Designing a minibinder against ClpS

The target is the ATP-dependent Clp protease adapter protein ClpS from Gammaproteobacteria: MSKLKDSLLVLNQGSDVDPSQPNQDDGLLLAPDKPALKRPSMYQVVMLNDDFTPMHFVVEVLVRFFAMNEEKATQVMLAVHTQGKAVCGIYSKDIAETKVAQVNEYSAECDHPLLCELQKQD

The starting design is a 91-residue minibinder: GPPPEVAAEVELYRDDNGNYVVTFIYPDGTRETRIISSEAEAYIFEIGEEIYIIIHIDDEYILDIHYDPVEGVFYWVERPKQPRGYPRRPQ

Folding the sequences together gives this model.
């Protein structure tokens, strides 16, 4: 008898929705202000080829900052070499920005011109 | 860049002075040889049946060699080194 009060609906948005009454929407389809579902934008971290950075350094960077094993890193490095660039990973914006900064700062500290850049995936 | 050359075979060895000796052998039997300083950085990668031989000849030039197992030939090019931002050709 304590009706779980319908007033817990108030908290509710959510909590007092009686599950046994799922169809309470009447006329609501005229509410064009419902927010569209939003998915986060994803970003590619793209490594750019240059013919001056040692190839073993490129492999090291891919292992260290993109969690690749040496076989995968070698394949990605060769894709960078042969295609001019390759995607190293796909992340949310903040993480992708961090990866780009880490690679570019580490490369500069080691006196190599290697660069990554950000590319929005959609 | 210049289009890749096509060879039927490639021989690579080091001579008595440690130089790299690369010989391209063509289907008609003609041969071209490059002798590259022992100070060059050379890399050989085997991925599946593909072979990549990449030699940084010096500060200015690179030799790229790729064995294509589908065609059964070696593609190769000797080209100037390129700075970042220049797209390499998609093949």
């Amino acid at each position: 008898m304590s009706k779980l009060k319908d007033s817990l609906l108030v908290l509710n948005q959510g909590s007092d929705v009686d599950p046994s009454q799922p169809n309470q929407d009447d006329g609501l389809l005229l509410a064009p202000d419902k927010p569209a579902l939003k998915r986060p934008s994803m970003y590619q971290v793209v490594m750019l080829n240059d013919d001056f950075t040692p190839m073993h350094f490129v492999v090291e960077v891919l292992v260290r900052f993109f969690a690749m094993n040496e076989e995968k890193a070698t394949q990605v490095m060769l894709a960078v070499h042969t295609q001019g660039k390759a995607v190293c990973g796909i992340y949310s914006k903040d993480i992708a920005e961090t990866k780009v900064a880490q690679v570019n700062e580490y490369s500069a500290e080691c006196d190599h011109p290697l660069l990554c850049e950000l590319q929005k995936q959609d | 860049g210049p289009p890749p050359e096509v060879a039927a075979e490639v021989e690579l060895y080091r001579d008595d002075n440690g130089n790299y000796v690369v010989t391209f052998i063509y289907p008609d039997g003609t041969r071209e040889t490059r002798i590259i300083s022992s100070e060059a950085e050379a890399y050989i990668f085997e991925i599946g049946e593909e072979i990549y031989i990449i030699i940084h000849i010096d500060d200015e030039y690179i030799l790229d060699i790729h064995y294509d197992p589908v065609e059964g030939v070696f593609y190769w090019v000797e080209r100037p080194k390129q700075p970042r931002g220049y797209p390499r050709r998609p093949q």

All structures and binding outcomes here are computed predictions, not measurements.

The site on ClpS has a helical part, with hydrophobic M55, M77 and L78 alongside polar T74, H81 and T82, and a part made mostly of loops, including acidic D51, F52 and P113. The binder starts with strand residues Y43, F45, I47, Y52, I54 and D64 against the helices, while its R79 and the loop after it reach the rest. Every mutation is in the binder, and each candidate is made from and compared with the working design, the best so far.

Does the R84Y candidate hold onto the target as well as the starting design? Yes, just as well, by prediction. The loop arginine lies against target L48 and L115 and hydrogen-bonds to the backbone of target P113. Tyrosine keeps only the L48 contact, and binder R88 also lets go of target H81, T82 and G84, so these contacts appear dispensable. The mutation is not kept.

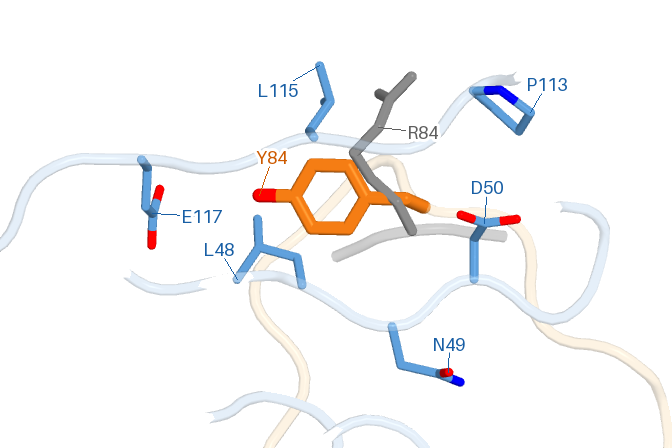
R84Y, with the old side chain gray, the new one orange, and target residues including L48, P113 and L115 blue. The close-ups each come from a single predicted structure, whose polar contacts are dashed; the discussion ignores those that don't recur across predictions.

Can Q82R out-bind the working design? No, the prediction is a tie. This loop residue hydrogen-bonds to target D51 through its backbone, and arginine does the same, which probably explains why the swap matters little. Q82 stays.

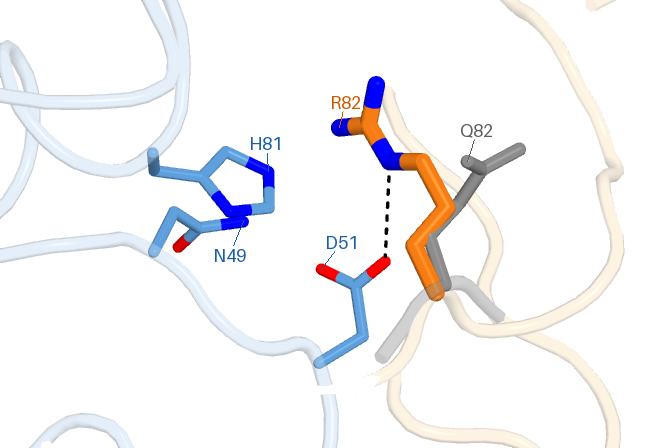
Q82R with target N49, D51 and H81.

Does F45H hurt or help binding? It is predicted to hurt. The strand phenylalanine rests on target T74, M77 and L78, whereas histidine reaches only T74 and L78. Binder R88 also loosens, but it did so harmlessly with R84Y. A likely cause is that a polar ring suits this largely nonpolar patch poorly. The mutation is dropped.

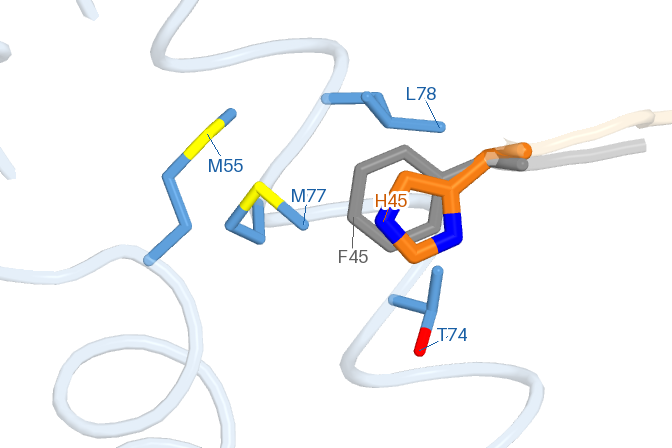
F45H with target M55, T74, M77 and L78.

After K81R, how well does the binder bind? It is expected to bind about as well as before. Both long, positive side chains lie along target D51 and F52. Arginine adds a hydrogen bond to the D51 backbone without evident benefit, and the working design keeps its lysine.

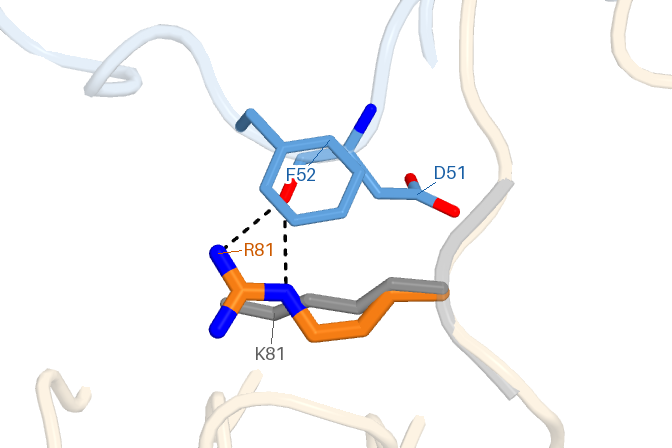
K81R with target D51 and F52.

Does the R88K candidate still grip the target as well? Yes, its modelled binding is about the same. The loop arginine forms a salt bridge with target D51, hydrogen-bonds to the backbone of target H81 and touches target T82, Q83 and G84. Lysine retains only Q83, while binder G85 gains a backbone hydrogen bond with target N49. That bond may compensate, or the arginine may contribute little. The mutation is not kept.

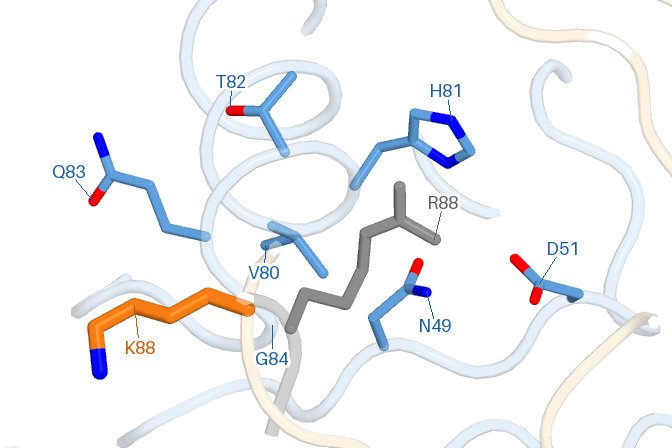
R88K with target residues including D51, H81, T82, Q83 and G84.

Can D64L bind better than the working design? No, its predicted binding falls far short. The strand aspartate sits against target H81 and hydrogen-bonds to it. Leucine, whose side chain cannot make that bond, only grazes the histidine, and the binder shifts. This suggests that the polar pairing helps set the binder's position. D64 stays.

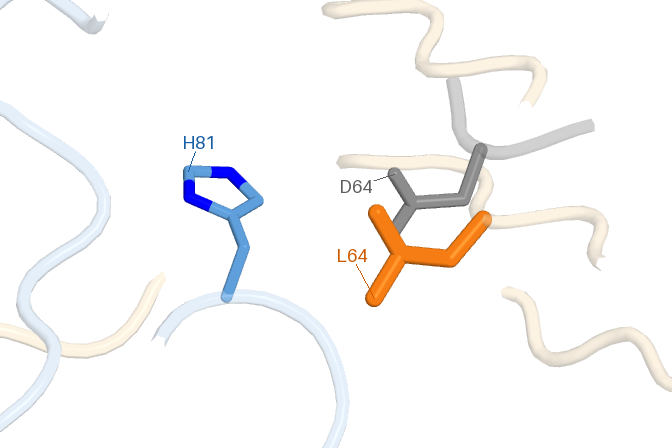
D64L with target H81.

Is F45I a help or a hindrance to binding? It is predicted to help. Isoleucine contacts target T74 and L78 but gives up M77, just as histidine did, so losing M77 is unlikely to explain the histidine result. The contacts do not show why isoleucine beats phenylalanine, though a compact, hydrophobic side chain branched near the backbone may suit both the patch and the strand. F45I joins the working design.

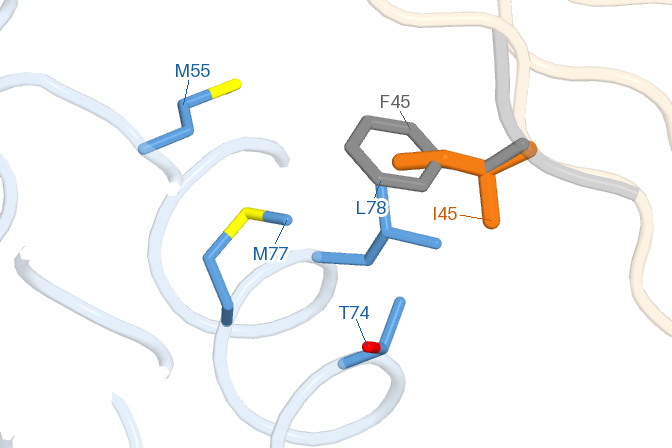
F45I with target M55, T74, M77 and L78.

How well does the binder bind after Y43P? Far less well, the prediction says. In the working design, the tyrosine leans on target M55 and hydrogen-bonds to its backbone. Proline makes no lasting contact, and the binder sits differently on the target. Proline also lacks the backbone NH used in strand pairing, so it may distort the sheet. It is discarded.

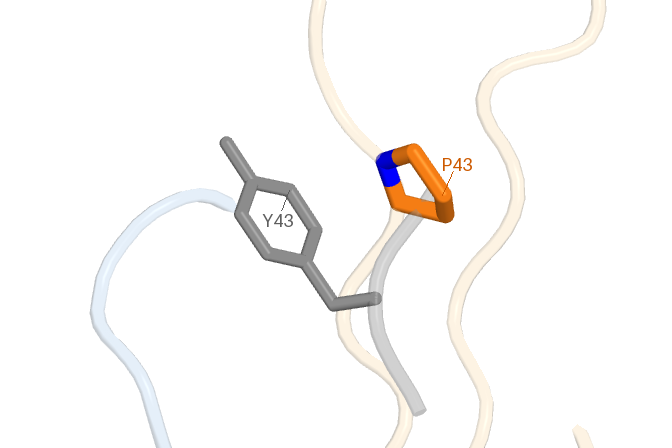
Y43P, with the old binder laid onto the new pose.

Does the R79A candidate hold on as well as before? No, it is predicted to hold on far less well. Alanine removes the positive charge that forms a salt bridge with target D51. The candidate cannot be placed reliably on the target, so its contacts are unknown, but the result suggests that this bridge is an anchor. R79 stays.

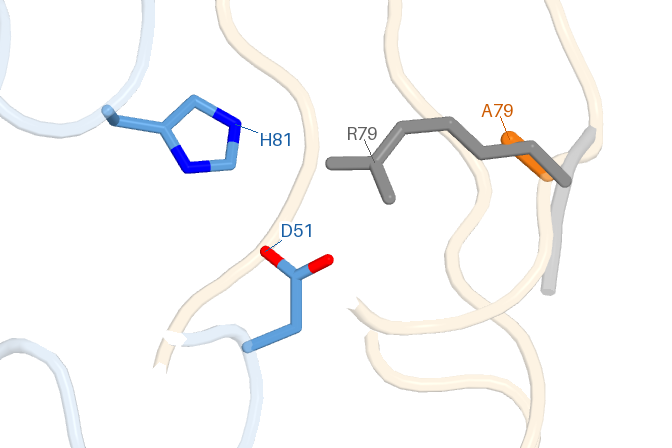
R79A laid onto the earlier design's pose, with target D51 and H81.

Can E41F, Y52I and K81H together out-bind the working design? No, computed binding falls far short. Beforehand, binder E41 skims target P54 and H56, binder Y52 covers target L78 and T82, and binder K81 lies along target D51 and F52. Afterward, no dependable arrangement emerges. Losing the tyrosine ring or the charge near D51 could matter, as could the added bulk at position 41, but their effects cannot be separated. None is kept.

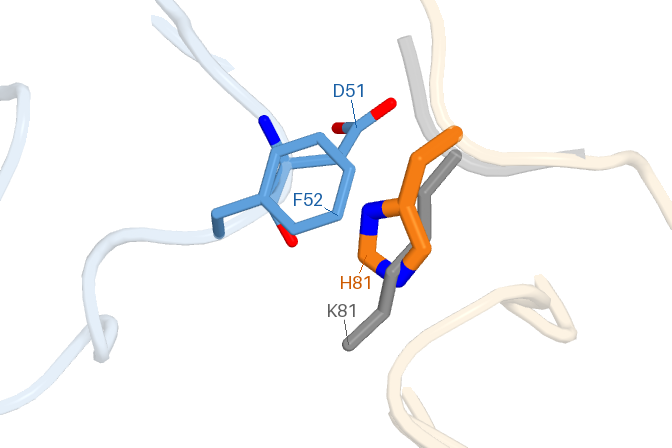
K81H laid onto the earlier design's pose, with target D51 and F52.

Do P83R, R84K and R88K together hurt or help? They hurt predicted binding. The new R83 reaches target P113, but K84 gives up arginine's contacts with target P113 and L115, and K88 loses the bonds to target D51 and H81. Positions 84 and 88 each tolerated a single mutation earlier, so the losses may add up, or removing proline may leave the loop too flexible. The working design is unchanged.

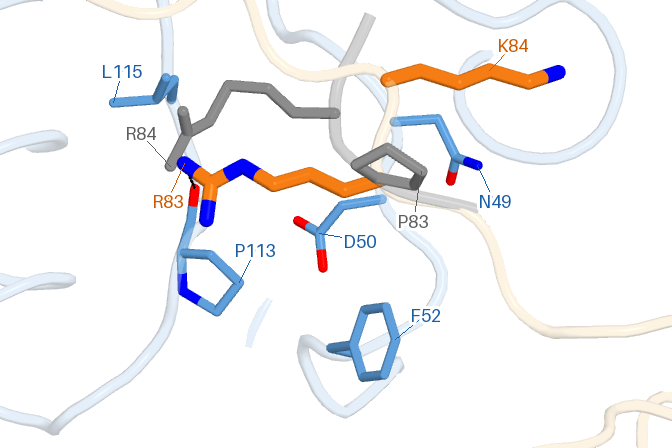
R84K and P83R with target N49, D50, F52, P113 and L115.

After Y43L, I54V and P80E, how well does the binder bind? It is expected to bind better than before. L43 keeps the contact with target M55 without tyrosine's hydrogen bond, V54 still meets target M55 and H81, and E80, like the proline, hardly reaches target D51. The binder shifts, so that its I47 leaves target Q75 and L78 while its E41 settles against target P54 and M55, hydrogen-bonding to the M55 backbone. Smaller hydrophobic side chains may allow a closer fit, though no single mutation can take the credit. All three are carried forward.

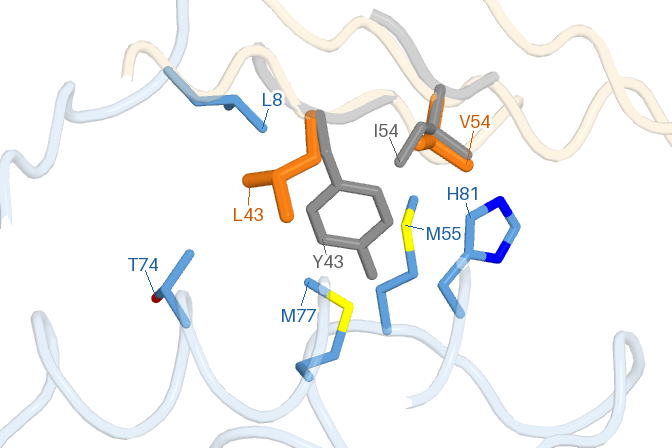
Y43L and I54V, with the old binder laid onto the new pose and target residues including M55 and H81.

Does the R89E candidate keep as good a hold on the target? Yes, just as good, by prediction. In the working design, this loop arginine touches target T82 and hydrogen-bonds to its backbone. Glutamate only brushes T82 and the binder shifts, so the contact seems optional. R89 stays.

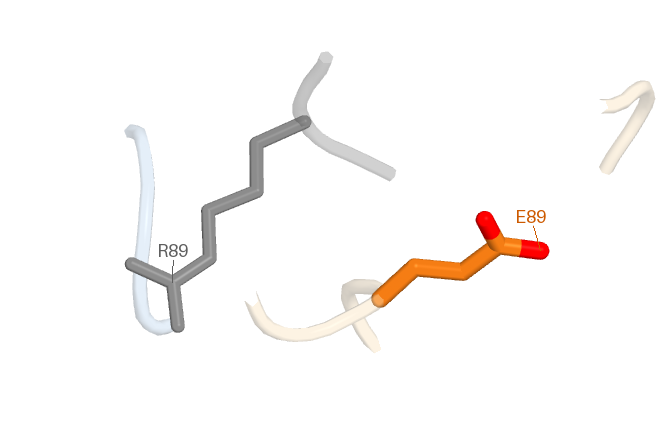
R89E, with the old binder laid onto the new pose.

Can a candidate with E41P, L43Y and Y86R beat the working design? No, it is predicted to bind far less well. P41 loses glutamate's hold on target P54 and the backbone of target M55 and H56. Y43 makes its own hydrogen bonds to target M55 and H56, while R86 loses a faint contact with target G84. The binder shifts, parting its I45 from target T74 and its own H56 from target M55. Another proline in a strand is a plausible culprit, although it is not tested alone. All three are dropped.

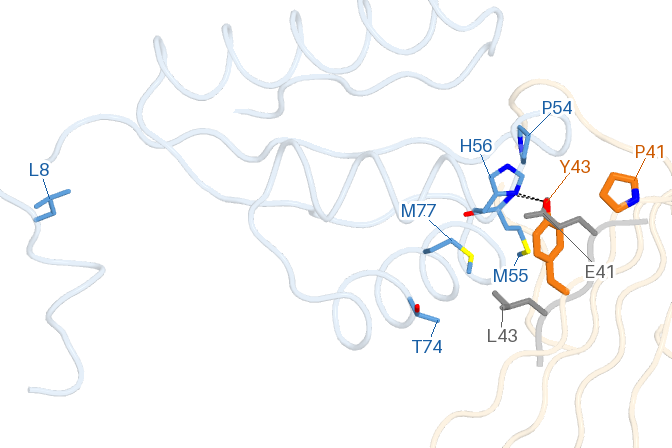
L43Y and E41P with target residues including P54, M55 and H56.

Does V54A help or harm binding? It is predicted to do great harm. Alanine still touches target M55 and H81, and binder R89 loses a seemingly optional contact with target T82, so the contacts alone do not explain the drop. Since isoleucine and valine both serve here, alanine may be too small to fill the space or may support the strand less well. V54 stays.

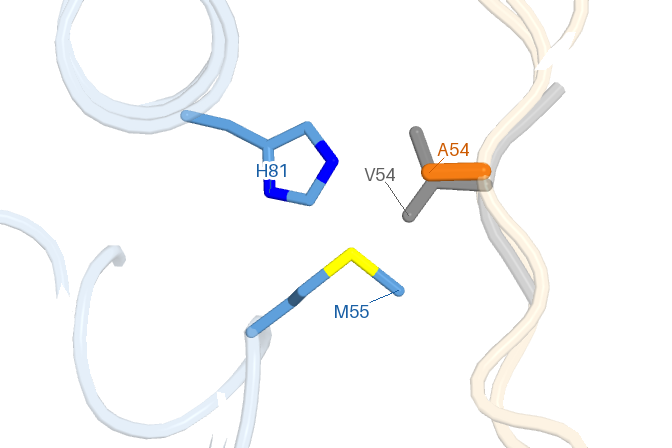
V54A with target M55 and H81.

With D59M, R84Y and G85Q, how well does the binder bind? Its modelled binding is about as before. Position 59 remains at the fringe of target F52, Y84 again keeps only target L48, and Q85 loses glycine's backbone hydrogen bond with target N49. The binder shifts with little apparent cost, another sign that these loops tolerate change. None is kept.

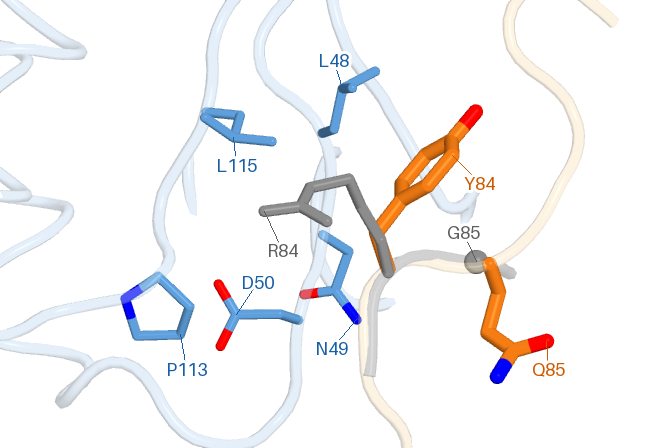
R84Y and G85Q with target L48, N49, D50, P113 and L115.

The best design overall carries Y43L, F45I, I54V and P80E, has a confidently modelled interface, and is predicted to bind far better than the start: GPPPEVAAEVELYRDDNGNYVVTFIYPDGTRETRIISSEAEALIIEIGEEIYIVIHIDDEYILDIHYDPVEGVFYWVEREKQPRGYPRRPQ

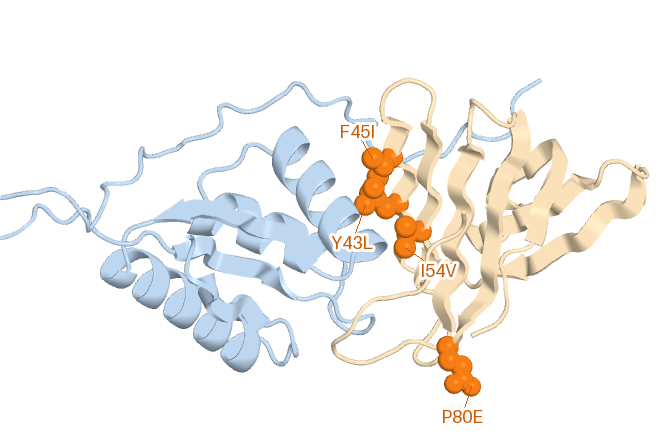
The final complex, with the target pale blue, the binder pale orange and the side chains that differ from the start as orange spheres.

Against ClpS, the predictions favor binder strands that present medium-sized hydrophobic side chains to the helices: isoleucine at 45 for target T74 and L78, and leucine at 43 with valine at 54 around target M55, a pair whose gain came together with P80E. They also favor aspartate at 64 to hydrogen-bond with target H81, and arginine at 79 to pair with target D51. Binder E41, Y52 and K81 add to the interface, though their individual importance is less certain.

The predictions disfavor histidine at 45, alanine at 54, proline in the contacting strand, and nonpolar replacements at 64 or 79. The binder's loop from 81 to 89 accepts every single mutation tried, but none improves predicted binding, and changing 83, 84 and 88 together weakens it.